The target is a YecA family protein from Gammaproteobacteria: MDFEHYCRAFTVAGLTTNPAELQAVLCGRLSGGQHLTDKKVLEVAADLLDASASSIAAIKGDVLQLYNDTAEQLDDGNAVFELLLPDDDDSLHERIETLSRWCQNYLSGLGQSGLSGDSPLAAEVSEAMRDLAAIAMADSGAGDDDLDPYTNSIDEQEEANFFELVEYVRVAVTLIYAEIKLMNNPEGKTLH

The starting design is a minibinder of 64 residues: PMTPNEVQALAVVINYITEAEDLDDETVEEFLEEFEEEFKDDPEELELVIDIFEEFVELRRRRQ

Co-folded model of the target and the binder:
């Protein structure tokens, strides 16, 4: 996946929404067990992007490709699932904010996935969801004091912390997807 | 461990909290009133939403 490709496609279509948010909501719906038709994928995208029919038509191929790539990365045990996030050249503030919005939209998609029931999820899945919620609430570091230019070593530590946080989110989403898929297909409980 | 119904409540709660600039007492009261109106016909879901909301308001206030 190429973040700048999707950014350019959205901009040409007159859309201002970060494409990371679209991947996240699609991931959430997939994790909750939804199987989306092309029509439903486009409806989800139109709703998220608050997009006209002409804007959606302009990016239809990109939206469907994003969904198919995301679904493949989640479902293929040999594929590495990658979050669609801004390049390392973007500011840490922008990358943290995008990750927090990613987690917010993931939970939103999961909440709209039709997942329901009173039976407890696995403890590790529950912990992962609460951690994603905490990341979704994270302050992006936009406070004036957090941008002190004299703290270079702190900036390096924050870059390392951000990398670990992205890796945590990637692993958490993969775990949630696998465990909910297993719950929905109890005859397939061969992963023990 | 959360149930799927609690996951839905979490999604609602996080959407409200992340759109707020500040979780002062006035904003918290506004959100509680909106939850009561939105979930007035589903008191079990309302209880889940309120419980999770209070938990995450506390979490966000402690991190500030």
């Amino acid at each position: 996946m190429d973040f700048e490709h999707y950014c350019r496609a959205f901009t040409v279509a007159g859309l201002t929404t970060n494409p990371a948010e679209l991947q996240a909501v699609l991931c959430g719906r997939l994790s909750g067990g939804q199987h989306l038709t092309d029509k439903k994928v486009l409806e989800v995208a139109a709703d998220l992007l608050d997009a006209s029919a002409s804007s959606i038509a302009a990016i239809k191929g990109d939206v469907l490709q994003l969904y198919n790539d995301t679904a493949e990365q989640l479902d293929d045990g040999n594929a590495v699932f990658e979050l669609l996030l801004p390049d390392d050249d973007d500011s840490l503030h922008e990358r943290i904010e995008t990750l927090s919005r990613w987690c917010q939209n993931y939970l939103s998609g999961l909440g709209q996935s039709g997942l329901s029931g009173d039976s407890p999820l696995a403890a590790e899945v529950s912990e992962a969801m609460r951690d994603l919620a905490a990341i979704a609430m994270a302050d992006s570091g936009a406070g004036d004091d957090d941008l002190d230019p004299y703290t270079n070593s702190i900036d390096e530590q924050e870059e390392a912390n951000f990398f670990e946080l992205v890796e945590y989110v990637r692993v958490a989403v993969t775990l949630i997807y696998a465990e909910i898929k297993l719950m929905n297909n109890p005859e397939g409980k061969t992963l023990h | 461990p959360m149930t799927p119904n609690e996951v839905q409540a979490l999604a609602v709660v996080i959407n409200y909290i992340t759109e707020a600039e500040d979780l002062d007492d006035e904003t918290v009261e506004e959100f509680l009133e909106e939850f009561e109106e939105e979930f007035k016909d589903d008191p079990e879901e309302l209880e889940l939403v309120i419980d999770i909301f209070e938990e995450f308001v506390e979490l966000r206030r402690r991190r500030q």

The site combines helical surface, including target Gln104, Met129, Arg130, Ala133 and Met137, with a loop that includes Leu115 through Leu121. The binder's N-terminal residues meet this loop, its first helix lies along the target's helices, and its third helix reaches target Arg130 and Met137. All structures and outcomes here are computed predictions, untested by experiment.

Each round alters the current lead, the best design so far, which is initially the starting design. Replacements always refer to binder residues.

## Round 1: Gln8Tyr

Gln8, in the first helix, hydrogen-bonds to the backbone of target Leu115. If Gln8Tyr is introduced, the predicted verdict for binding is impairment, and the current lead stands. Tyrosine rests against target Gly111 but loses the hydrogen bond, which suggests that added bulk is a poor substitute for a polar link to the loop.

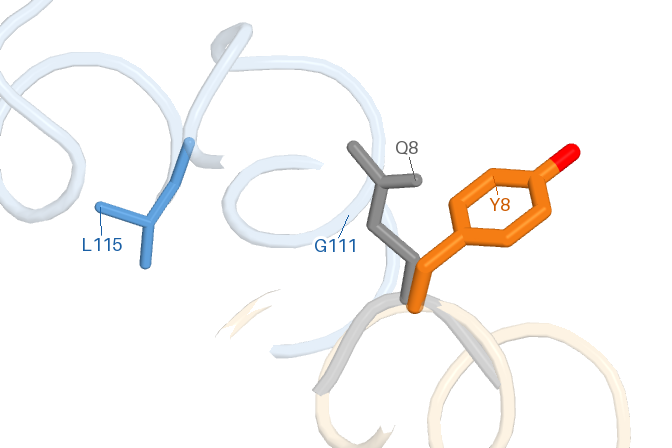
Gln8Tyr, with the old side chain in gray, the new one in orange, and target Gly111 and Leu115 in blue. Throughout, dashed lines are the polar contacts of just the one model drawn; the discussion ignores those that don't recur across predictions.

## Round 2: Thr18Trp

Further along the first helix, Thr18 hydrogen-bonds to target Gln104 and touches Ala136. Thr18Trp is predicted to weaken affinity greatly and is discarded. Tryptophan still touches both residues and reaches target Arg101, but the hydrogen bond is gone. Its large ring is probably hard to accommodate here.

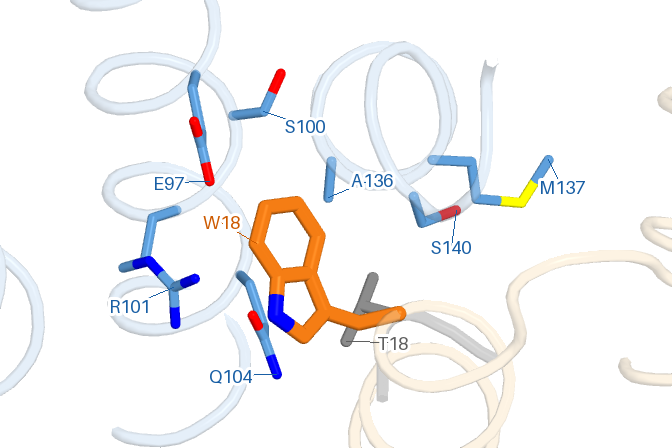
Thr18Trp beside target Arg101, Gln104, Ala136 and Met137.

## Round 3: Ile14Tyr and Arg60Tyr

Ile14, in the first helix, sits against target Leu107, Ala133 and Met137, while Arg60, in the third, only grazes Met137. With tyrosine at both positions, modelled recognition of the target is far poorer than in the current lead, so neither is kept.

Tyr14 loses target Leu107, Tyr60 finds no lasting partner, and the salt bridge from binder Glu55 to target Arg130 disappears. A bulky, polar-tipped ring may fit the nonpolar patch badly, although either replacement could be responsible.

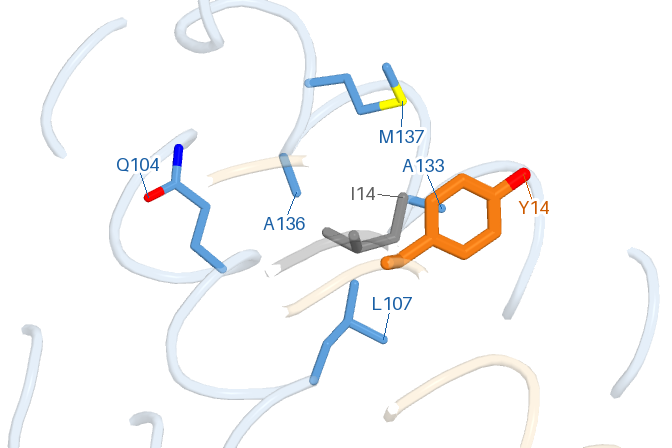
Ile14Tyr among target Leu107, Ala133 and Met137.

## Round 4: Glu55Asp

Glu55, in the third helix, forms a salt bridge with target Arg130. The Glu55Asp variant is expected to lose much of its affinity and is set aside. Aspartate carries the same charge but makes no stable contact with the target. Being one methylene shorter, it apparently cannot reach the arginine.

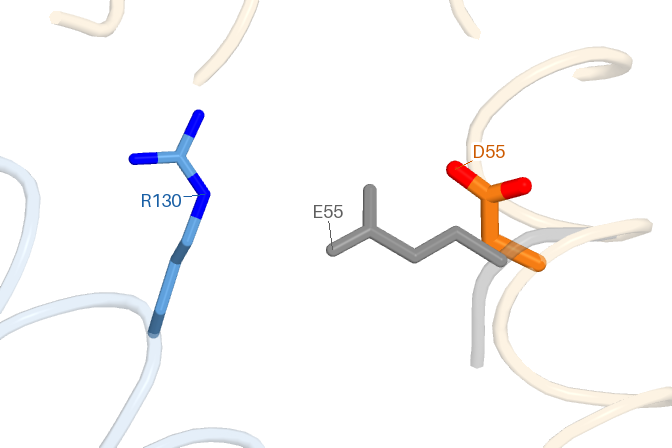
Glu55Asp with target Arg130.

## Round 5: Met2His and Val7Tyr

Met2, in the N-terminal loop, hydrogen-bonds through its backbone to target Leu121 and Ser126 and lies against Arg130. Val7, in the first helix, touches target Leu110 and Met129. If Met2His and Val7Tyr are introduced, the computed verdict is severe impairment, and the pair is dropped.

Tyr7 additionally reaches target Leu115 and Leu121, but His2 disengages, and binder Thr3 and Pro4 lose some of their loop contacts. The tyrosine may crowd the N-terminus away, or histidine may fail to hold it down.

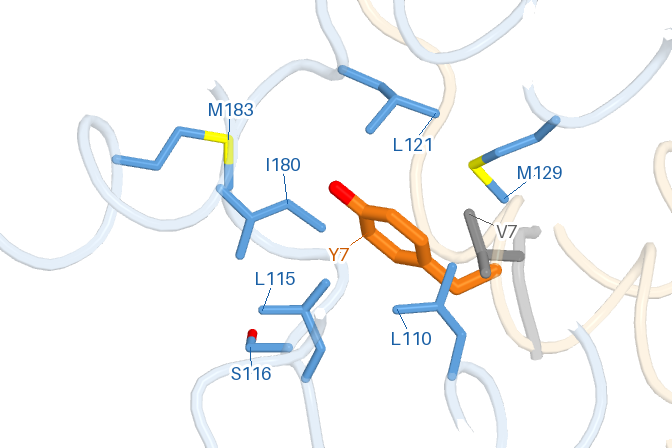
Val7Tyr among target Leu110, Leu115, Leu121 and Met129.

## Round 6: Thr18Val and Arg60Lys

Thr18 hydrogen-bonds to target Gln104 and touches Ala136, while Arg60 merely brushes Met137. Together, Thr18Val and Arg60Lys are predicted to improve affinity, and this variant becomes the current lead.

Valine, similar in size to threonine, gives up the hydrogen bond but nestles against target Gln104, Ala136 and Met137. Lys60 lies along Met137, hydrogen-bonds to its backbone and forms a salt bridge with target Asp139. Binder Glu19 also pairs with target Arg101. Both nonpolar fit and charge pairing plausibly help, so neither replacement can take sole credit.

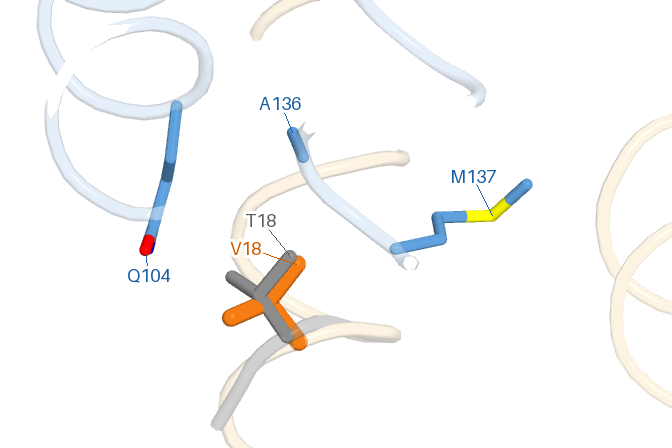
Thr18Val beside target Gln104, Ala136 and Met137.

## Round 7: Glu55Tyr

Glu55 still pairs with target Arg130. In the Glu55Tyr variant, predicted recognition is far poorer than in the current lead, and glutamate stays. Tyrosine has no persistent target contact, and binder Lys60 loses its polar links to target Met137 and Asp139. Taken with the aspartate result, this suggests that position 55 needs both negative charge and reach.

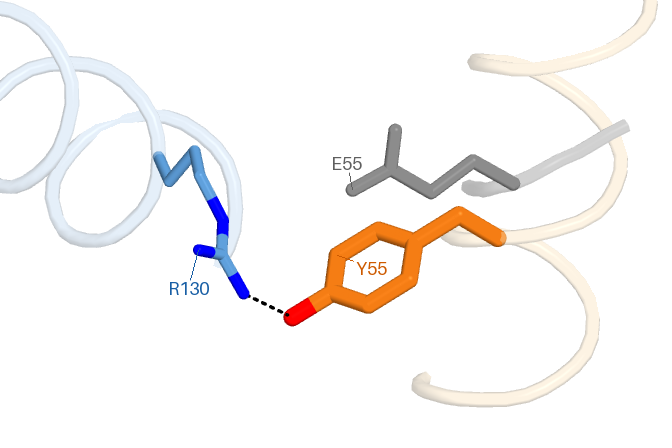
Glu55Tyr with target Arg130.

## Round 8: Pro4Lys and Val7Leu

At the start of the first helix, Pro4 fits against target Leu115, Ser116, Gly117 and Leu121, and Val7 meets Leu110 and Met129. The variant carrying Pro4Lys and Val7Leu is expected to lose affinity sharply and is not retained.

Lys4 leaves target Leu115 but touches Met183 and hydrogen-bonds to Gly117 and Asn184, while Leu7 adds Leu115 and Leu121. Elsewhere, binder Asn5 and Asn15 lose their hydrogen bonds to target Asp118 and Gln104, respectively. The larger side chains may gain local contacts at the cost of shifting the helix.

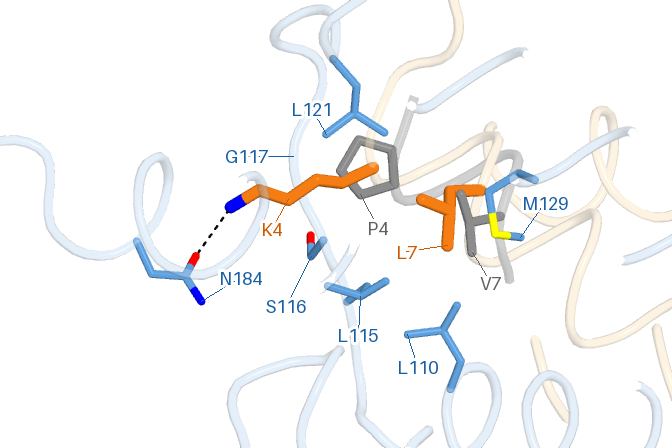
Pro4Lys and Val7Leu among target Leu110, Leu115, Gly117, Leu121, Met129 and Asn184.

## Round 9: Ile14Val

In the current lead, Ile14 contacts target Ala133 and Met137. If Ile14Val is introduced, the modelled verdict is impairment, so isoleucine remains. Valine keeps only Ala133, binder Leu59 and Lys60 cease to rest against Met137, and the salt bridge to target Asp139 is lost. Isoleucine's extra carbon seems to support the whole cluster around that methionine.

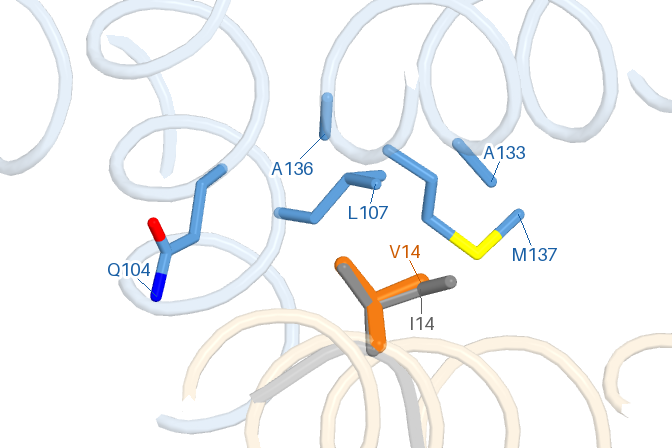
Ile14Val near target Leu107, Ala133 and Met137.

## Round 10: Met2Leu

Met2 lies against target Ser126 and Arg130, with its backbone bonded to Leu121 and Ser126. Met2Leu leaves predicted affinity about as it is, and the current lead is unchanged. Leucine preserves these interactions and touches target Met129, a contact that binder Leu10 gives up. Another sizeable aliphatic side chain can apparently do the same job.

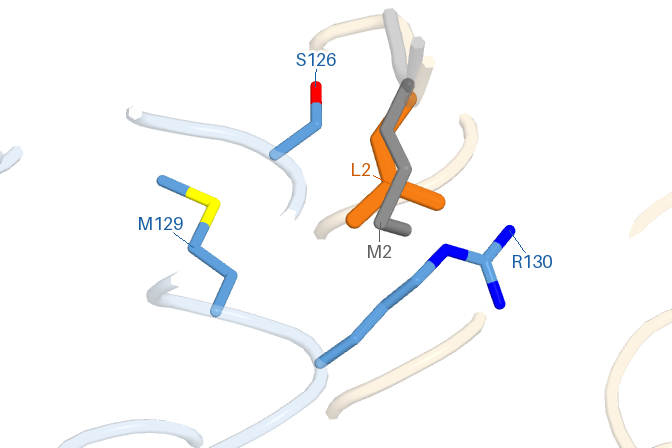
Met2Leu beside target Ser126, Met129 and Arg130.

## Round 11: Ala11Ser

Ala11, in the first helix, has only glancing contact with target Leu107, Ser108 and Gly111. The Ala11Ser variant is expected to keep roughly the affinity of the current lead and is not adopted. Serine touches the same residues just as lightly, its hydroxyl probably small enough to fit but without a useful partner.

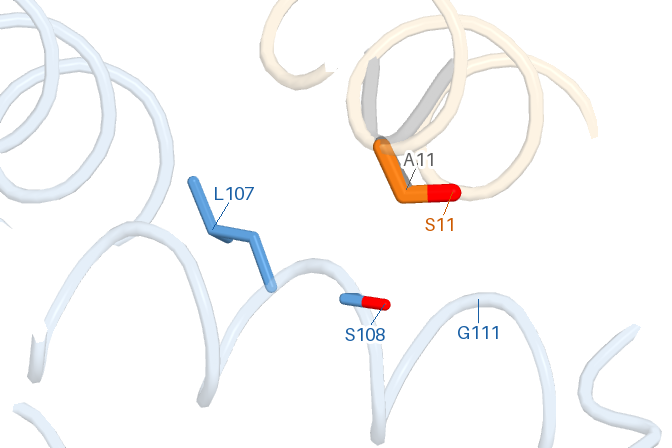
Ala11Ser near target Leu107, Ser108 and Gly111.

## Round 12: Pro4Val and Lys60Arg

Pro4 sits against the target loop, and Lys60 engages target Met137 and Asp139. With Pro4Val and Lys60Arg together, computed recognition is far poorer than in the current lead, and both are rejected.

Val4 loses target Leu121 while gaining Met183 and a backbone hydrogen bond with Ser119. Arg60 touches Met137 but makes neither lysine's hydrogen bond nor its salt bridge. Those losses may matter, as may the removal of proline's rigid ring, but this round cannot separate them.

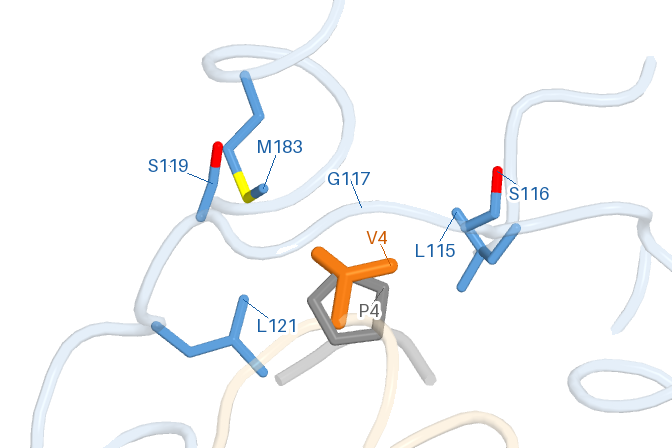
Pro4Val among target Leu115, Ser116, Gly117, Ser119, Leu121 and Met183.

## Round 13: Arg63Met

Near the end of the third helix, Arg63 hydrogen-bonds to the backbone of target Ala134. If Arg63Met is introduced, the predicted verdict is improvement, and the variant becomes the current lead. Methionine exchanges that bond for close contact with target Met137 and Ala138. It likely extends the nonpolar cluster, which may be worth more than a hydrogen bond that competes with water.

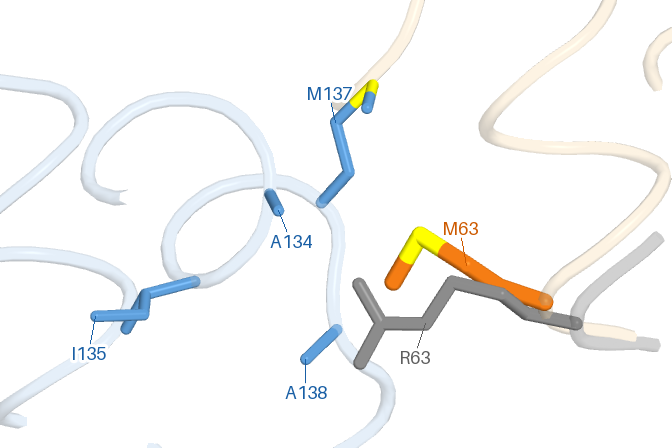
Arg63Met beside target Ala134, Met137 and Ala138.

## Round 14: Pro1Ser

Pro1, at the binder's tip, skims target Pro120, Leu121 and Ser126. Pro1Ser leaves modelled affinity essentially as it is, so proline stays. Serine adds a hydrogen bond to the backbone of target Leu121, but at a presumably mobile chain end, such a bond may bring little net gain.

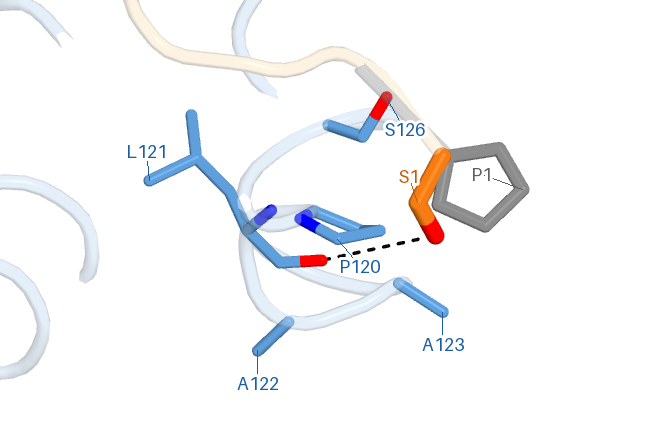
Pro1Ser near target Pro120, Leu121 and Ser126.

## Round 15: Met2Ala and Val18Leu

Met2 ties the N-terminus to target Leu121, Ser126 and Arg130, while Val18 touches Gln104, Ala136 and Met137. The variant with Met2Ala and Val18Leu is expected to lose a great deal of affinity and is discarded.

Leu18 keeps valine's partners. Ala2, however, loses the backbone hydrogen bonds and only grazes target Gly117, and binder Thr3 and Pro4 shed loop contacts. This points to a loosened N-terminus, although a cost from the larger leucine cannot be excluded.

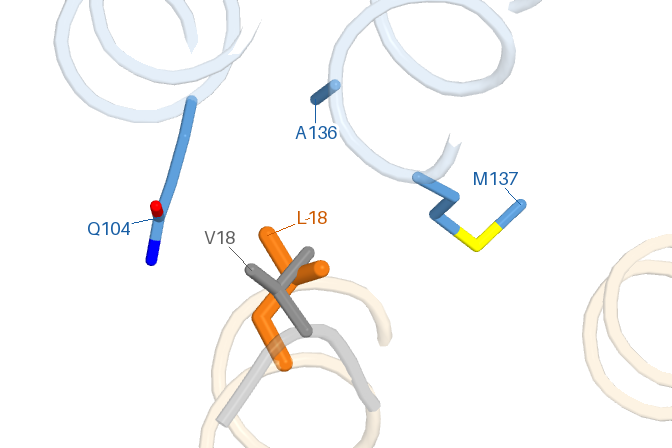
Val18Leu beside target Gln104, Ala136 and Met137.

## Round 16: Asn15Asp

Asn15, in the first helix, hydrogen-bonds to target Gln104. In the Asn15Asp variant, predicted recognition is about equal to that of the current lead, which is retained. Aspartate keeps the bond, probably because it has a similar shape and can also accept a hydrogen bond from glutamine.

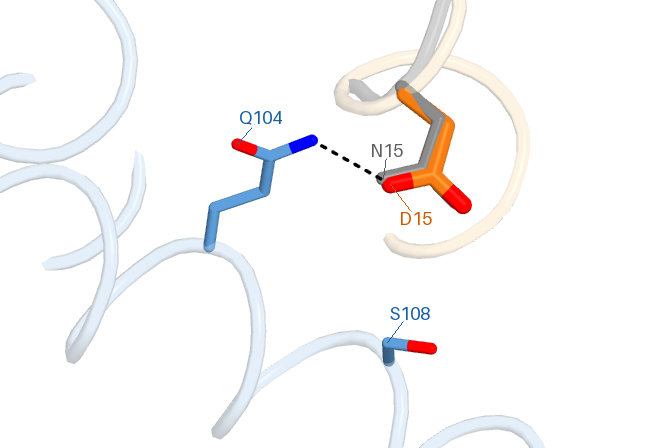
Asn15Asp with target Gln104 and Ser108.

## The final design

The best design overall carries Thr18Val, Arg60Lys and Arg63Met, and is predicted to bind far better than the starting design: PMTPNEVQALAVVINYIVEAEDLDDETVEEFLEEFEEEFKDDPEELELVIDIFEEFVELKRRMQ

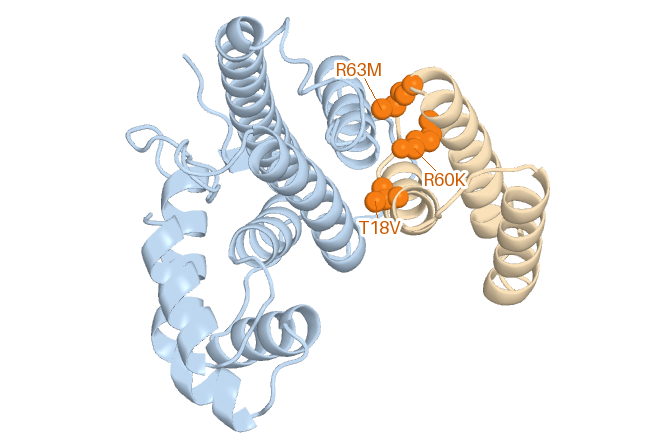
The final complex, with the target in pale blue, the binder in pale orange, and the side chains that differ from the start as orange spheres.

## What this target wants

The predictions favor a nonpolar cluster around target Ala133 and Met137, supplied by binder Leu10, Ile14, Ile17, Val18, Phe56, Leu59 and Met63. Single replacements support isoleucine over valine at position 14 and methionine over arginine at 63. Position 18 appears to suit a compact side chain.

Beside this cluster, the models favor well-placed charges: glutamate at binder position 55 for target Arg130, and probably lysine at 60 for target Asp139, although lysine is never tested alone.

At the target loop, they favor a closely seated binder N-terminus, with methionine or leucine at position 2 and a hydrogen-bonding glutamine at 8. Pro4 and Val7 are best retained, on evidence from paired replacements only. Serine at 1 or 11 and aspartate at 15 are tolerated without predicted gain.

The predictions disfavor shortening the side chains at 14 and 55, and probably cutting position 2 back to alanine. They also disfavor large aromatic rings at 8, 18 and 55 and, less certainly, at 7, 14 and 60.